Reshaping a nanobody against a DUF2019 domain-containing protein

A tryptophan at the very end of the chain marks one edge of the binding site on this DUF2019 domain-containing protein from Actinomycetes. The rest of the site is mostly helical, with aromatic, polar and acidic side chains. Every structure and every change in binding described here comes from computation, and none from measurement.

The target sequence is: MTSSVPPDVPALIERYEALAVAWDTEAVAKRANKIFDQLHAIALHLRPDAEGRKRLEALLAHPNRGVRLKAAGDCLAWASPAAVSALEELVTPRGRHSLSAETTLQEFRAGRMSVDW

The starting nanobody is: EVQLVESGGGVVQPGGSLRLSCVASRISFGVDNVAWYRQTPGNQRDWLATITDGRRPLYADSVKGRFTVSRDNAKNTVYLQMNSLRPEDTALYYCRDDVRFYWGQGTLVTVSS

The predicted pose of the binder on its target:
Amino acid sequence: MTSSVPPDVPALIERYEALAVAWDTEAVAKRANKIFDQLHAIALHLRPDAEGRKRLEALLAHPNRGVRLKAAGDCLAWASPAAVSALEELVTPRGRHSLSAETTLQEFRAGRMSVDW
Amino acid sequence: EVQLVESGGGVVQPGGSLRLSCVASRISFGVDNVAWYRQTPGNQRDWLATITDGRRPLYADSVKGRFTVSRDNAKNTVYLQMNSLRPEDTALYYCRDDVRFYWGQGTLVTVSS
């Protein structure tokens, strides 16, 4: 049904962005988890690729706070300094996702966060 | 994959108490970074409380003093103790992995006489 050939990085980033926007506003937990699974799969494809990492880091400046949060979390897999900065910017000023960003930063800095999954 | 399972929901009278449980599996350590949310029909999920390994619980103003979050690492479980329950606390209650942003399936709490 789906293609056996992975989409290229630009296509994956476009899909990731759209999915992250949908994830951020999804009111049904089961559907949010399905979107999350797709986002995670894309992040896994992008993680080993230098262009993939660069493109995902570009989403750290996205106007949607949910996209920034999700992208920052994925970019912590390579300890991205930009992801840390993006999470700090989500903590202050207080707004949507500030608590999640603060928690993520605390766990990452403490070395308690597994990024190898 | 990560799996969170809520339990302990049910019907309780106003002024009553209820304890919810969130059991995690496939997470590297216990129930680090777990938050509780609730959802009423037609609304987004509202954050209630967060607990981390640092044992620094945080609470939404709407539940502070009535709800207490705690953890039992040996059981890989996070609890939400809800006291002085009101009809407006009626909702579907979720726990969430606040690092991976993954939800449980929810457990229903109904506060009714």

Residues are numbered sequentially along each chain, not by an antibody scheme. At the start, the binder's CDR3 lies against target W23, N33, F36, L69, M113 and W117, while its framework meets target E26, A27 and A29. Each variant is built on the baseline, the best design so far, and compared with it.

The first variant combines T52P in CDR2 with R100K in CDR3. Binder T52 grazes target T103 and E107, and R100 rests against target W117. The pair is predicted to weaken binding greatly and is dropped. No reliable pose emerges, so contacts cannot show whether the rigid proline or the lysine is responsible.

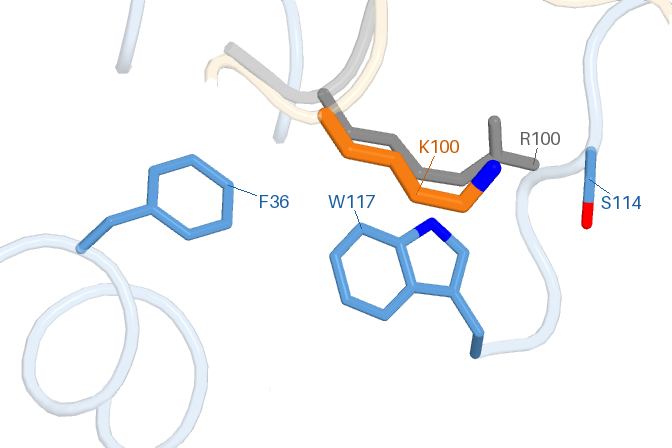
R100K near target F36, S114 and W117, with the old side chain gray, the new one orange and target residues blue. Only one of the repeated predictions is pictured each time, with dashes for its possible hydrogen bonds; a bond that most other predictions lack is treated as absent in the text.

Next come S28A and D98E. Binder S28 in CDR1 has no lasting target contact, and D98 in CDR3 only brushes target S100 and T104. This variant is more likely to bind, by the model, and becomes the baseline. A28 also stays clear, but E98 hydrogen-bonds to target S100 and leans on T103. Glutamate's extra carbon plausibly brings the carboxylate within reach, although neither replacement is tested alone.

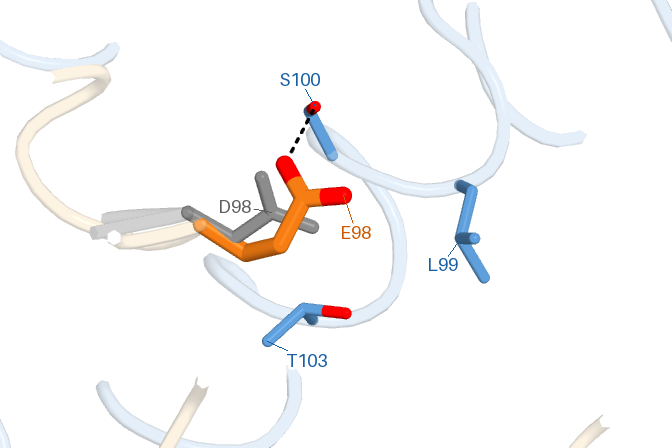
D98E beside target L99, S100 and T103.

T52L, D53Y and F101R are made together. In CDR2, T52 skims target T103 and D53 skims target R112; in CDR3, F101 sits against target W23, L69 and S100. Binding is predicted to strengthen, and all three are kept. L52 remains peripheral, while Y53 lies against target R112 and hydrogen-bonds through its backbone to Q106. R101 keeps the phenylalanine's partners, probably because arginine's long stem and flat tip can also cover nonpolar surface. Binder R55 gains a salt bridge with target E102, though binder W47 leaves target L99. The credit cannot be divided.

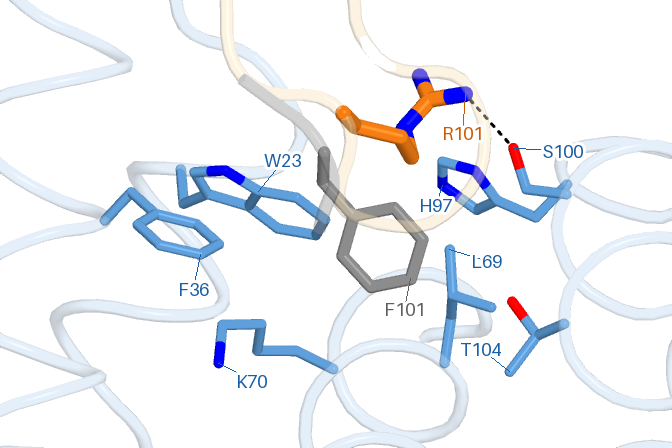
F101R among target W23, L69, H97 and S100.

R100K is now paired with Y102I. Binder R100 touches target F36 and W117 and hydrogen-bonds to the S114 backbone. Y102, also in CDR3, covers target N33 and F36 and hydrogen-bonds to D37. By the model, the variant is far less likely to bind, and the baseline stands. The complex cannot be placed with confidence. Isoleucine has no group to bond with target D37, but the lysine may contribute too.

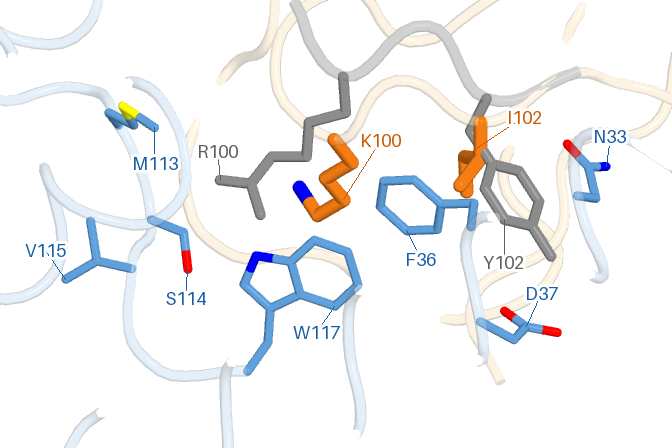
R100K and Y102I near target N33, F36, D37 and W117.

R55G and V99T alter the CDR2 arginine that pairs with target E102 and the CDR3 valine that contacts target E107 and M113. A large weakening of binding is predicted, so neither is kept. There is no dependable structure to inspect. Removing the salt bridge could be costly, as could putting a hydroxyl where a methyl was.

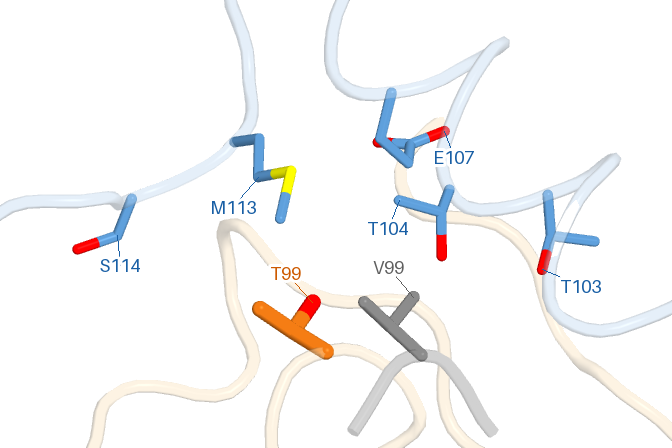
V99T near target T103, T104, E107 and M113.

R100I is tried alone, replacing the arginine that meets target F36, W117 and the S114 backbone. It is predicted to strengthen binding and enters the baseline. Isoleucine keeps both aromatic partners and gives up the hydrogen bond. The position therefore needs no positive charge, and a compact hydrophobic side chain probably suits these rings better than a long, flexible one.

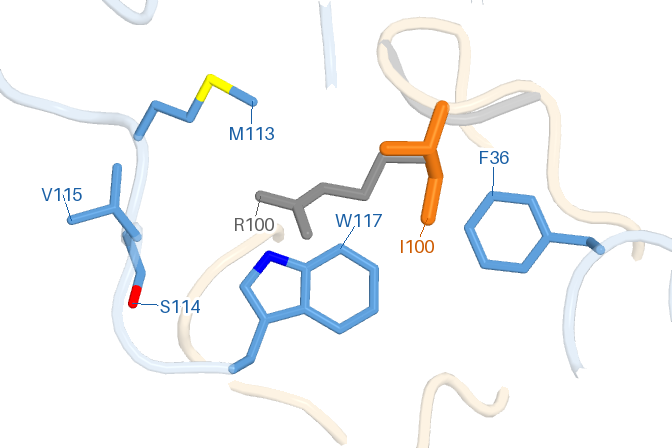
R100I beside target F36, S114 and W117.

A28L enlarges a CDR1 residue that just reaches target R112 and S114. Predicted binding is essentially unchanged, and alanine stays. Leucine settles against target S114, but an added contact at the rim of the site apparently counts for little.

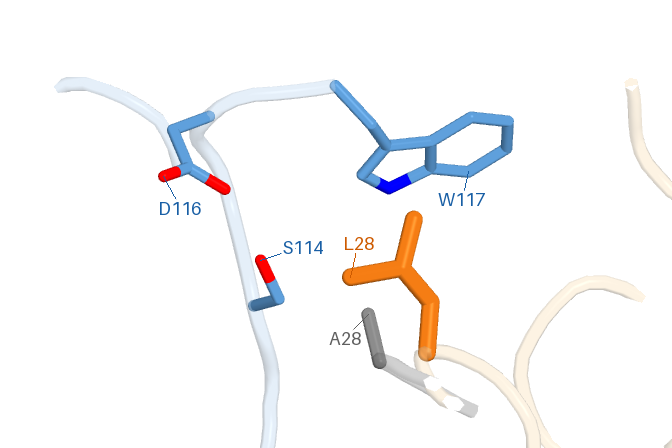
A28L near target S114, D116 and W117.

Another variant carries L52R and Y102D. Binder L52 lightly touches target L99 and T103, while Y102 lies across target N33, F36 and D37, hydrogen-bonding to the last. The model finds it much less likely to bind, and it is set aside. R52 contacts target L99 and forms a salt bridge with E102, but D102 merely grazes target N33. The lost ring contacts, with a negative charge now near target D37, probably outweigh the new bridge.

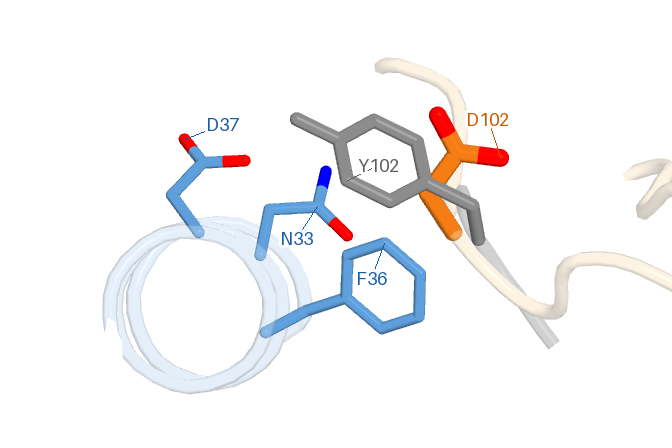
Y102D with target N33, F36 and D37.

F29Y accompanies Y102I. Binder F29 in CDR1 rests on target W117, and Y102 has its usual partners, target N33, F36 and D37. Together they are predicted to weaken binding sharply, leaving the baseline as it is. Y29 adds hydrogen bonds to target W117 and the S114 backbone, whereas I102 retains only target F36. This suggests that hydrophobic contact alone cannot stand in for the tyrosine.

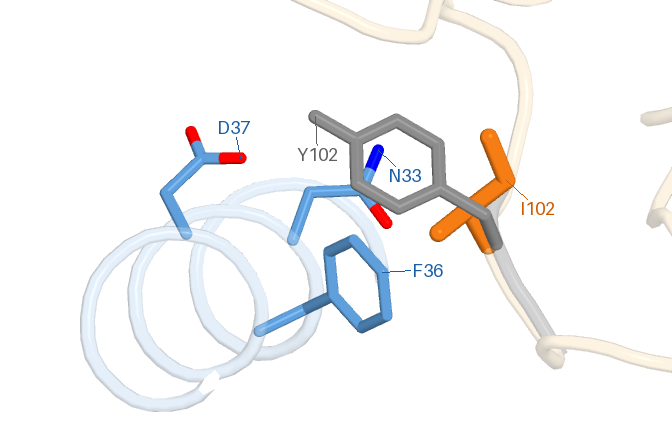
Y102I with target N33, F36 and D37.

R26V, N33Y and Y102K follow. In CDR1, R26 has no regular target partner, while binder N33 touches target T103 and hydrogen-bonds to E107. Y102 is bonded to target D37. This combination is far less likely to bind, by the model, and is discarded. No trustworthy pose is found. Lysine could in principle pair with target D37, but the contacts cannot say what goes amiss.

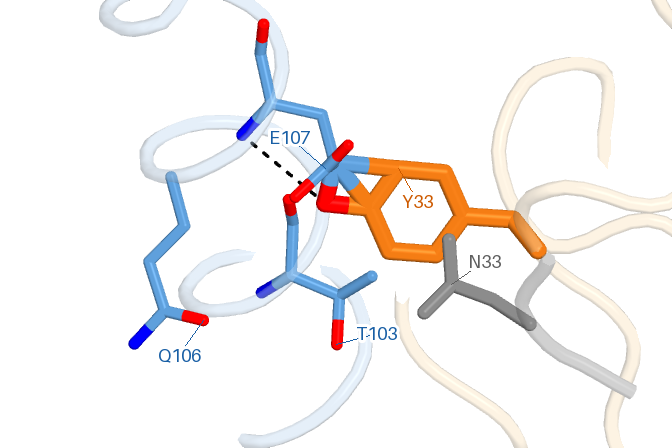
Binder N33Y near target T103, Q106 and E107.

F29Y returns with Y102N, again changing the rings that meet target W117 and target N33, F36 and D37. The prediction is much weaker binding, and the baseline holds. Y29 hydrogen-bonds to target W117, but N102 makes only a glancing contact with target N33. Asparagine can donate hydrogen bonds, yet seems too short to reach target D37 or cover F36.

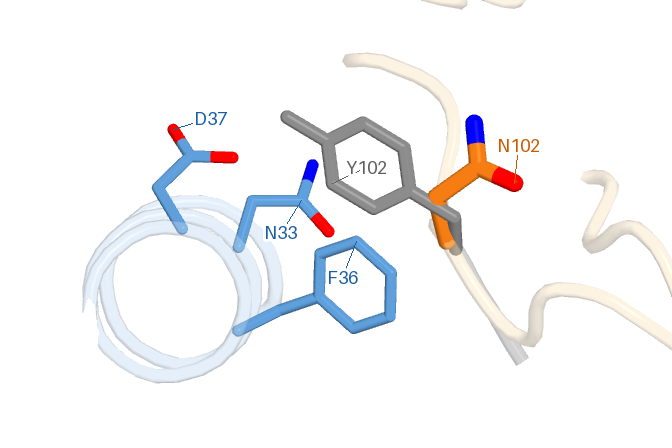
Y102N with target N33, F36 and D37.

R101V and Y102D change neighbors in CDR3. Binder R101 contacts target W23, L69 and S100 and here forms a salt bridge with D24, while Y102 spans target N33, F36 and D37. The model makes binding far less likely, so both are left behind. With no credible pose, one can only suspect that two short side chains leave much of this surface uncovered.

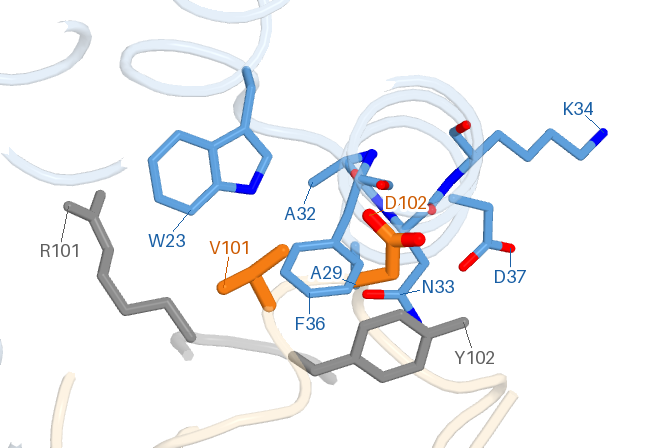
R101V and Y102D laid onto the earlier design's pose, near target W23, N33, F36 and D37.

R55K exchanges the arginine that forms a salt bridge with target E102 and a hydrogen bond with Q106. The variant is about as likely to bind as the baseline, by the model, and arginine remains. Lysine reproduces both interactions, suggesting that a long, positive side chain is enough here.

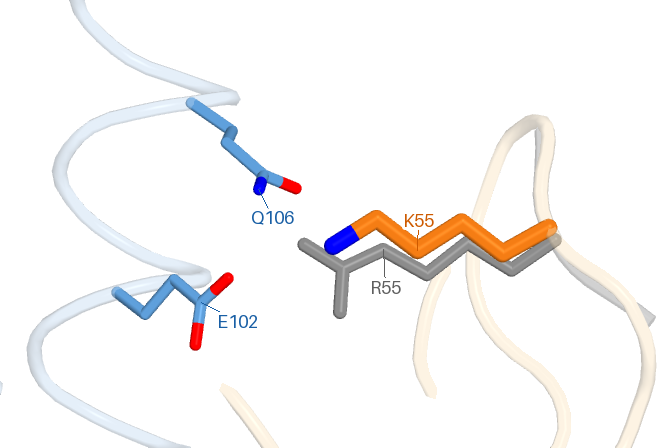
R55K beside target E102 and Q106.

F29V is combined with V99P. Binder F29 lies on target W117; V99 contacts target T103 and T104, with a backbone hydrogen bond to T104. The pair is predicted to strengthen binding and forms the new baseline. V29 loses steady contact with the target, while P99 keeps the valine's interactions and adds target M113. Binder R101 also gains contact with target H97 and a hydrogen bond to S100. Proline may hold CDR3 in a favorable shape, though its effect is not separated from that of F29V.

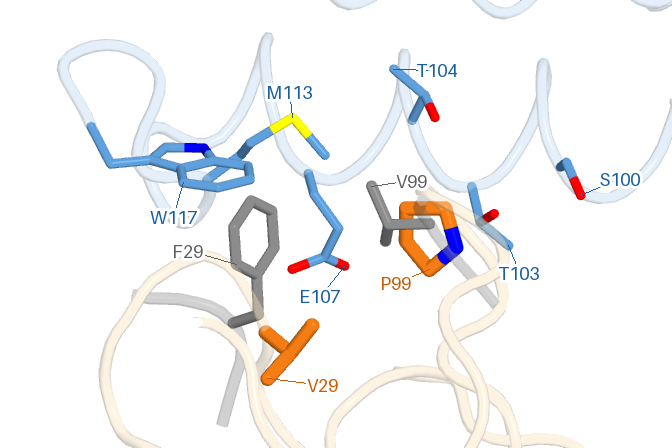
V99P and F29V near target T103, T104, M113 and W117.

N33L and R101L each substitute leucine for a polar residue. Binder N33 touches target T103 and hydrogen-bonds to E107; R101 contacts target W23, L69 and H97 and hydrogen-bonds to S100. Binding is predicted to weaken greatly, and neither is adopted. L33 lies against target T103 and E107, and L101 against W23 and L69, but the hydrogen bonds are gone. So is the salt bridge from binder D32 to target R112. These polar losses are a likely cause, though the earlier phenylalanine shows that position 101 tolerates some nonpolar residues.

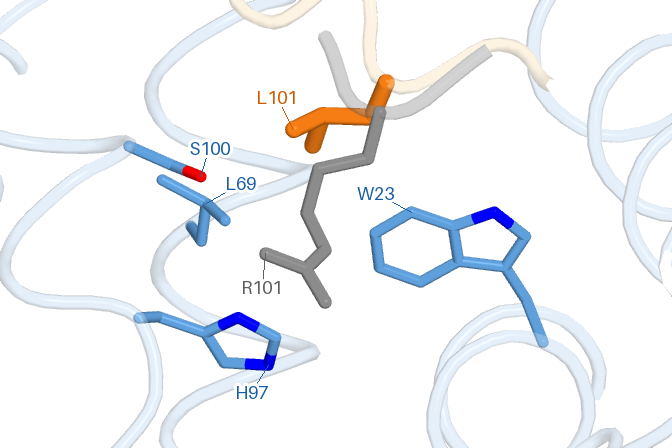
R101L among target W23, L69, H97 and S100.

Y102R is made alone, replacing the tyrosine that covers target N33 and F36 and hydrogen-bonds to D37. By the model it is much less likely to bind, so tyrosine stays. Arginine keeps all those partners and even forms a salt bridge with target D37, so local contacts do not explain the result. Elsewhere, binder A28 leaves target W117 and binder D32 loses target R112. Perhaps the rigid ring helps seat the whole nanobody.

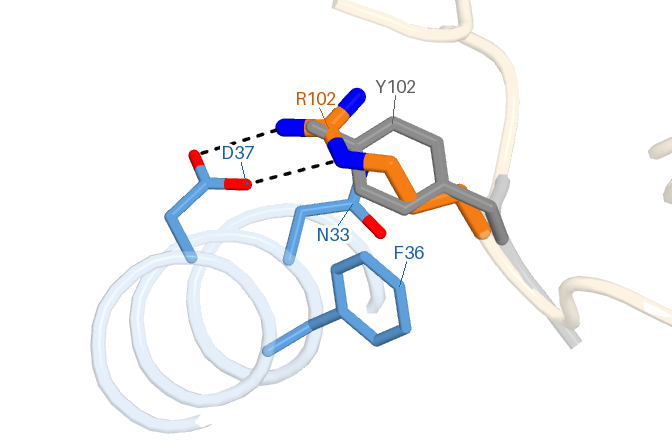
Y102R with target N33, F36 and D37.

R55Q comes with P99D. Binder R55 pairs with target E102, and P99 nestles against target T103, T104 and M113, its backbone bonded to T104. The variant is predicted to weaken binding severely and is not carried forward. Q55 loses steady target contact, D99 makes just a hydrogen bond to target T103, and binder E98 loses contacts with target L99 and S100. Both the missing charge at 55 and the new one at 99 could be responsible.

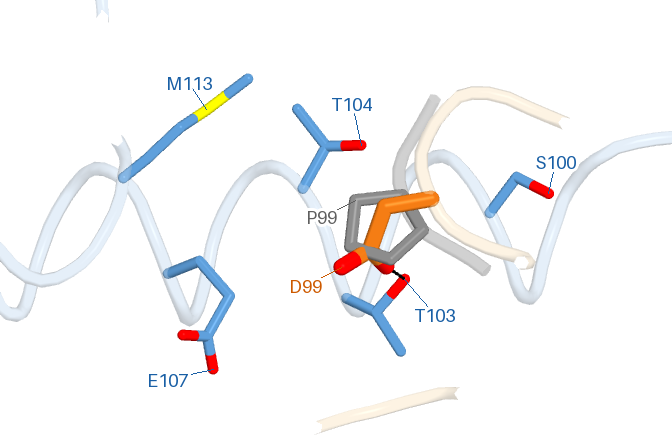
P99D near target T103, T104, E107 and M113.

Y53A, I100T and Y102E span two loops. Binder Y53 rests on target R112 and bonds through its backbone to Q106, I100 touches target F36, and Y102 meets target N33, F36 and D37. The model rates binding far less likely, and the baseline is retained. No convincing pose results. All three reduce nonpolar surface, and the glutamate may also repel target D37.

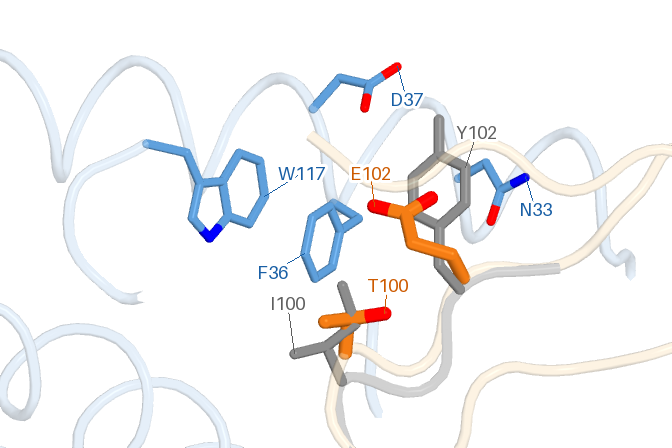
Y102E and I100T laid onto the earlier design's pose, near target N33, F36, D37 and W117.

E98Y replaces the glutamate that contacts target L99, S100 and T103 and hydrogen-bonds to S100 through both backbone and side chain. It is predicted to weaken binding, and glutamate is kept. Tyrosine preserves the backbone bond and the contacts with target L99 and T103, but the side-chain bond to S100 disappears, as does that of binder R101. The carboxylate probably organizes this small polar network.

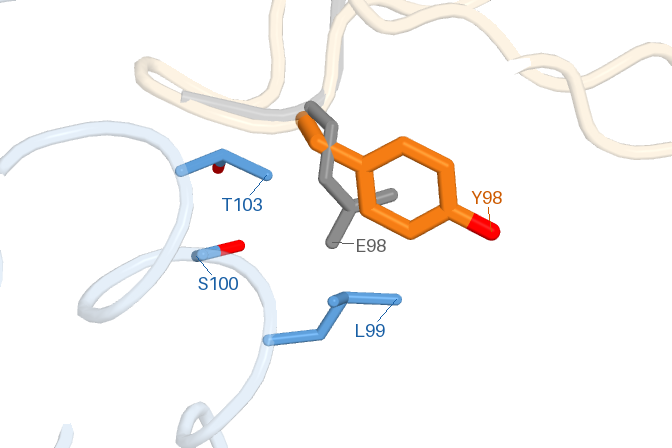
E98Y beside target L99, S100 and T103.

The best design overall is the one completed by F29V and V99P, which also carries S28A, T52L, D53Y, D98E, R100I and F101R. Its interface is modelled with confidence, and it is predicted to bind far more strongly than the start.

Its sequence is: EVQLVESGGGVVQPGGSLRLSCVASRIAVGVDNVAWYRQTPGNQRDWLATILYGRRPLYADSVKGRFTVSRDNAKNTVYLQMNSLRPEDTALYYCRDEPIRYWGQGTLVTVSS

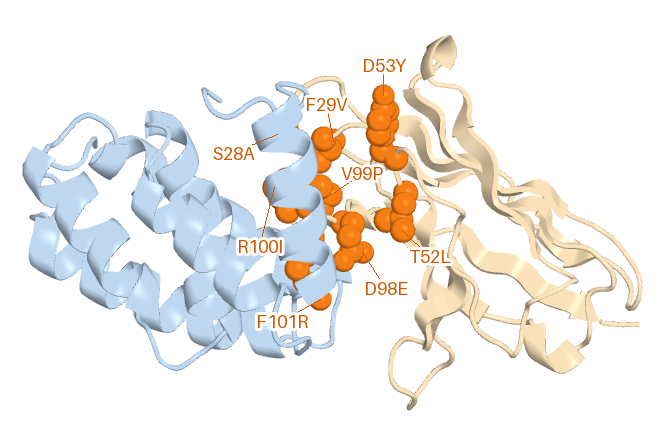
The final complex, with the target pale blue, the binder pale orange and side chains that differ from the start as orange spheres.

For this target, the predictions favor an interface carried by CDR3. They favor glutamate at binder position 98 to reach target S100, proline at 99 against target T103, T104 and M113, and a compact hydrophobic residue at 100 beside target F36. Arginine suits 101, spanning target W23, L69, H97 and S100. Tyrosine at 102 covers target N33 and F36 while bonding to D37, and every variant without it fares far worse in the model. Support comes from binder N33 at target E107, binder Y53 at target R112, and arginine or lysine at 55 facing target E102, although several of these preferences rest on combined replacements.

The predictions argue against replacing binder Y102, even to gain a salt bridge, and against tyrosine at 98. More tentatively, they disfavor removing the charge at 55, making 99 polar, and placing lysine at 100 or a small aliphatic residue at 101. Extra contacts from binder positions 28 and 29 near the target's terminal tryptophan show no predicted benefit.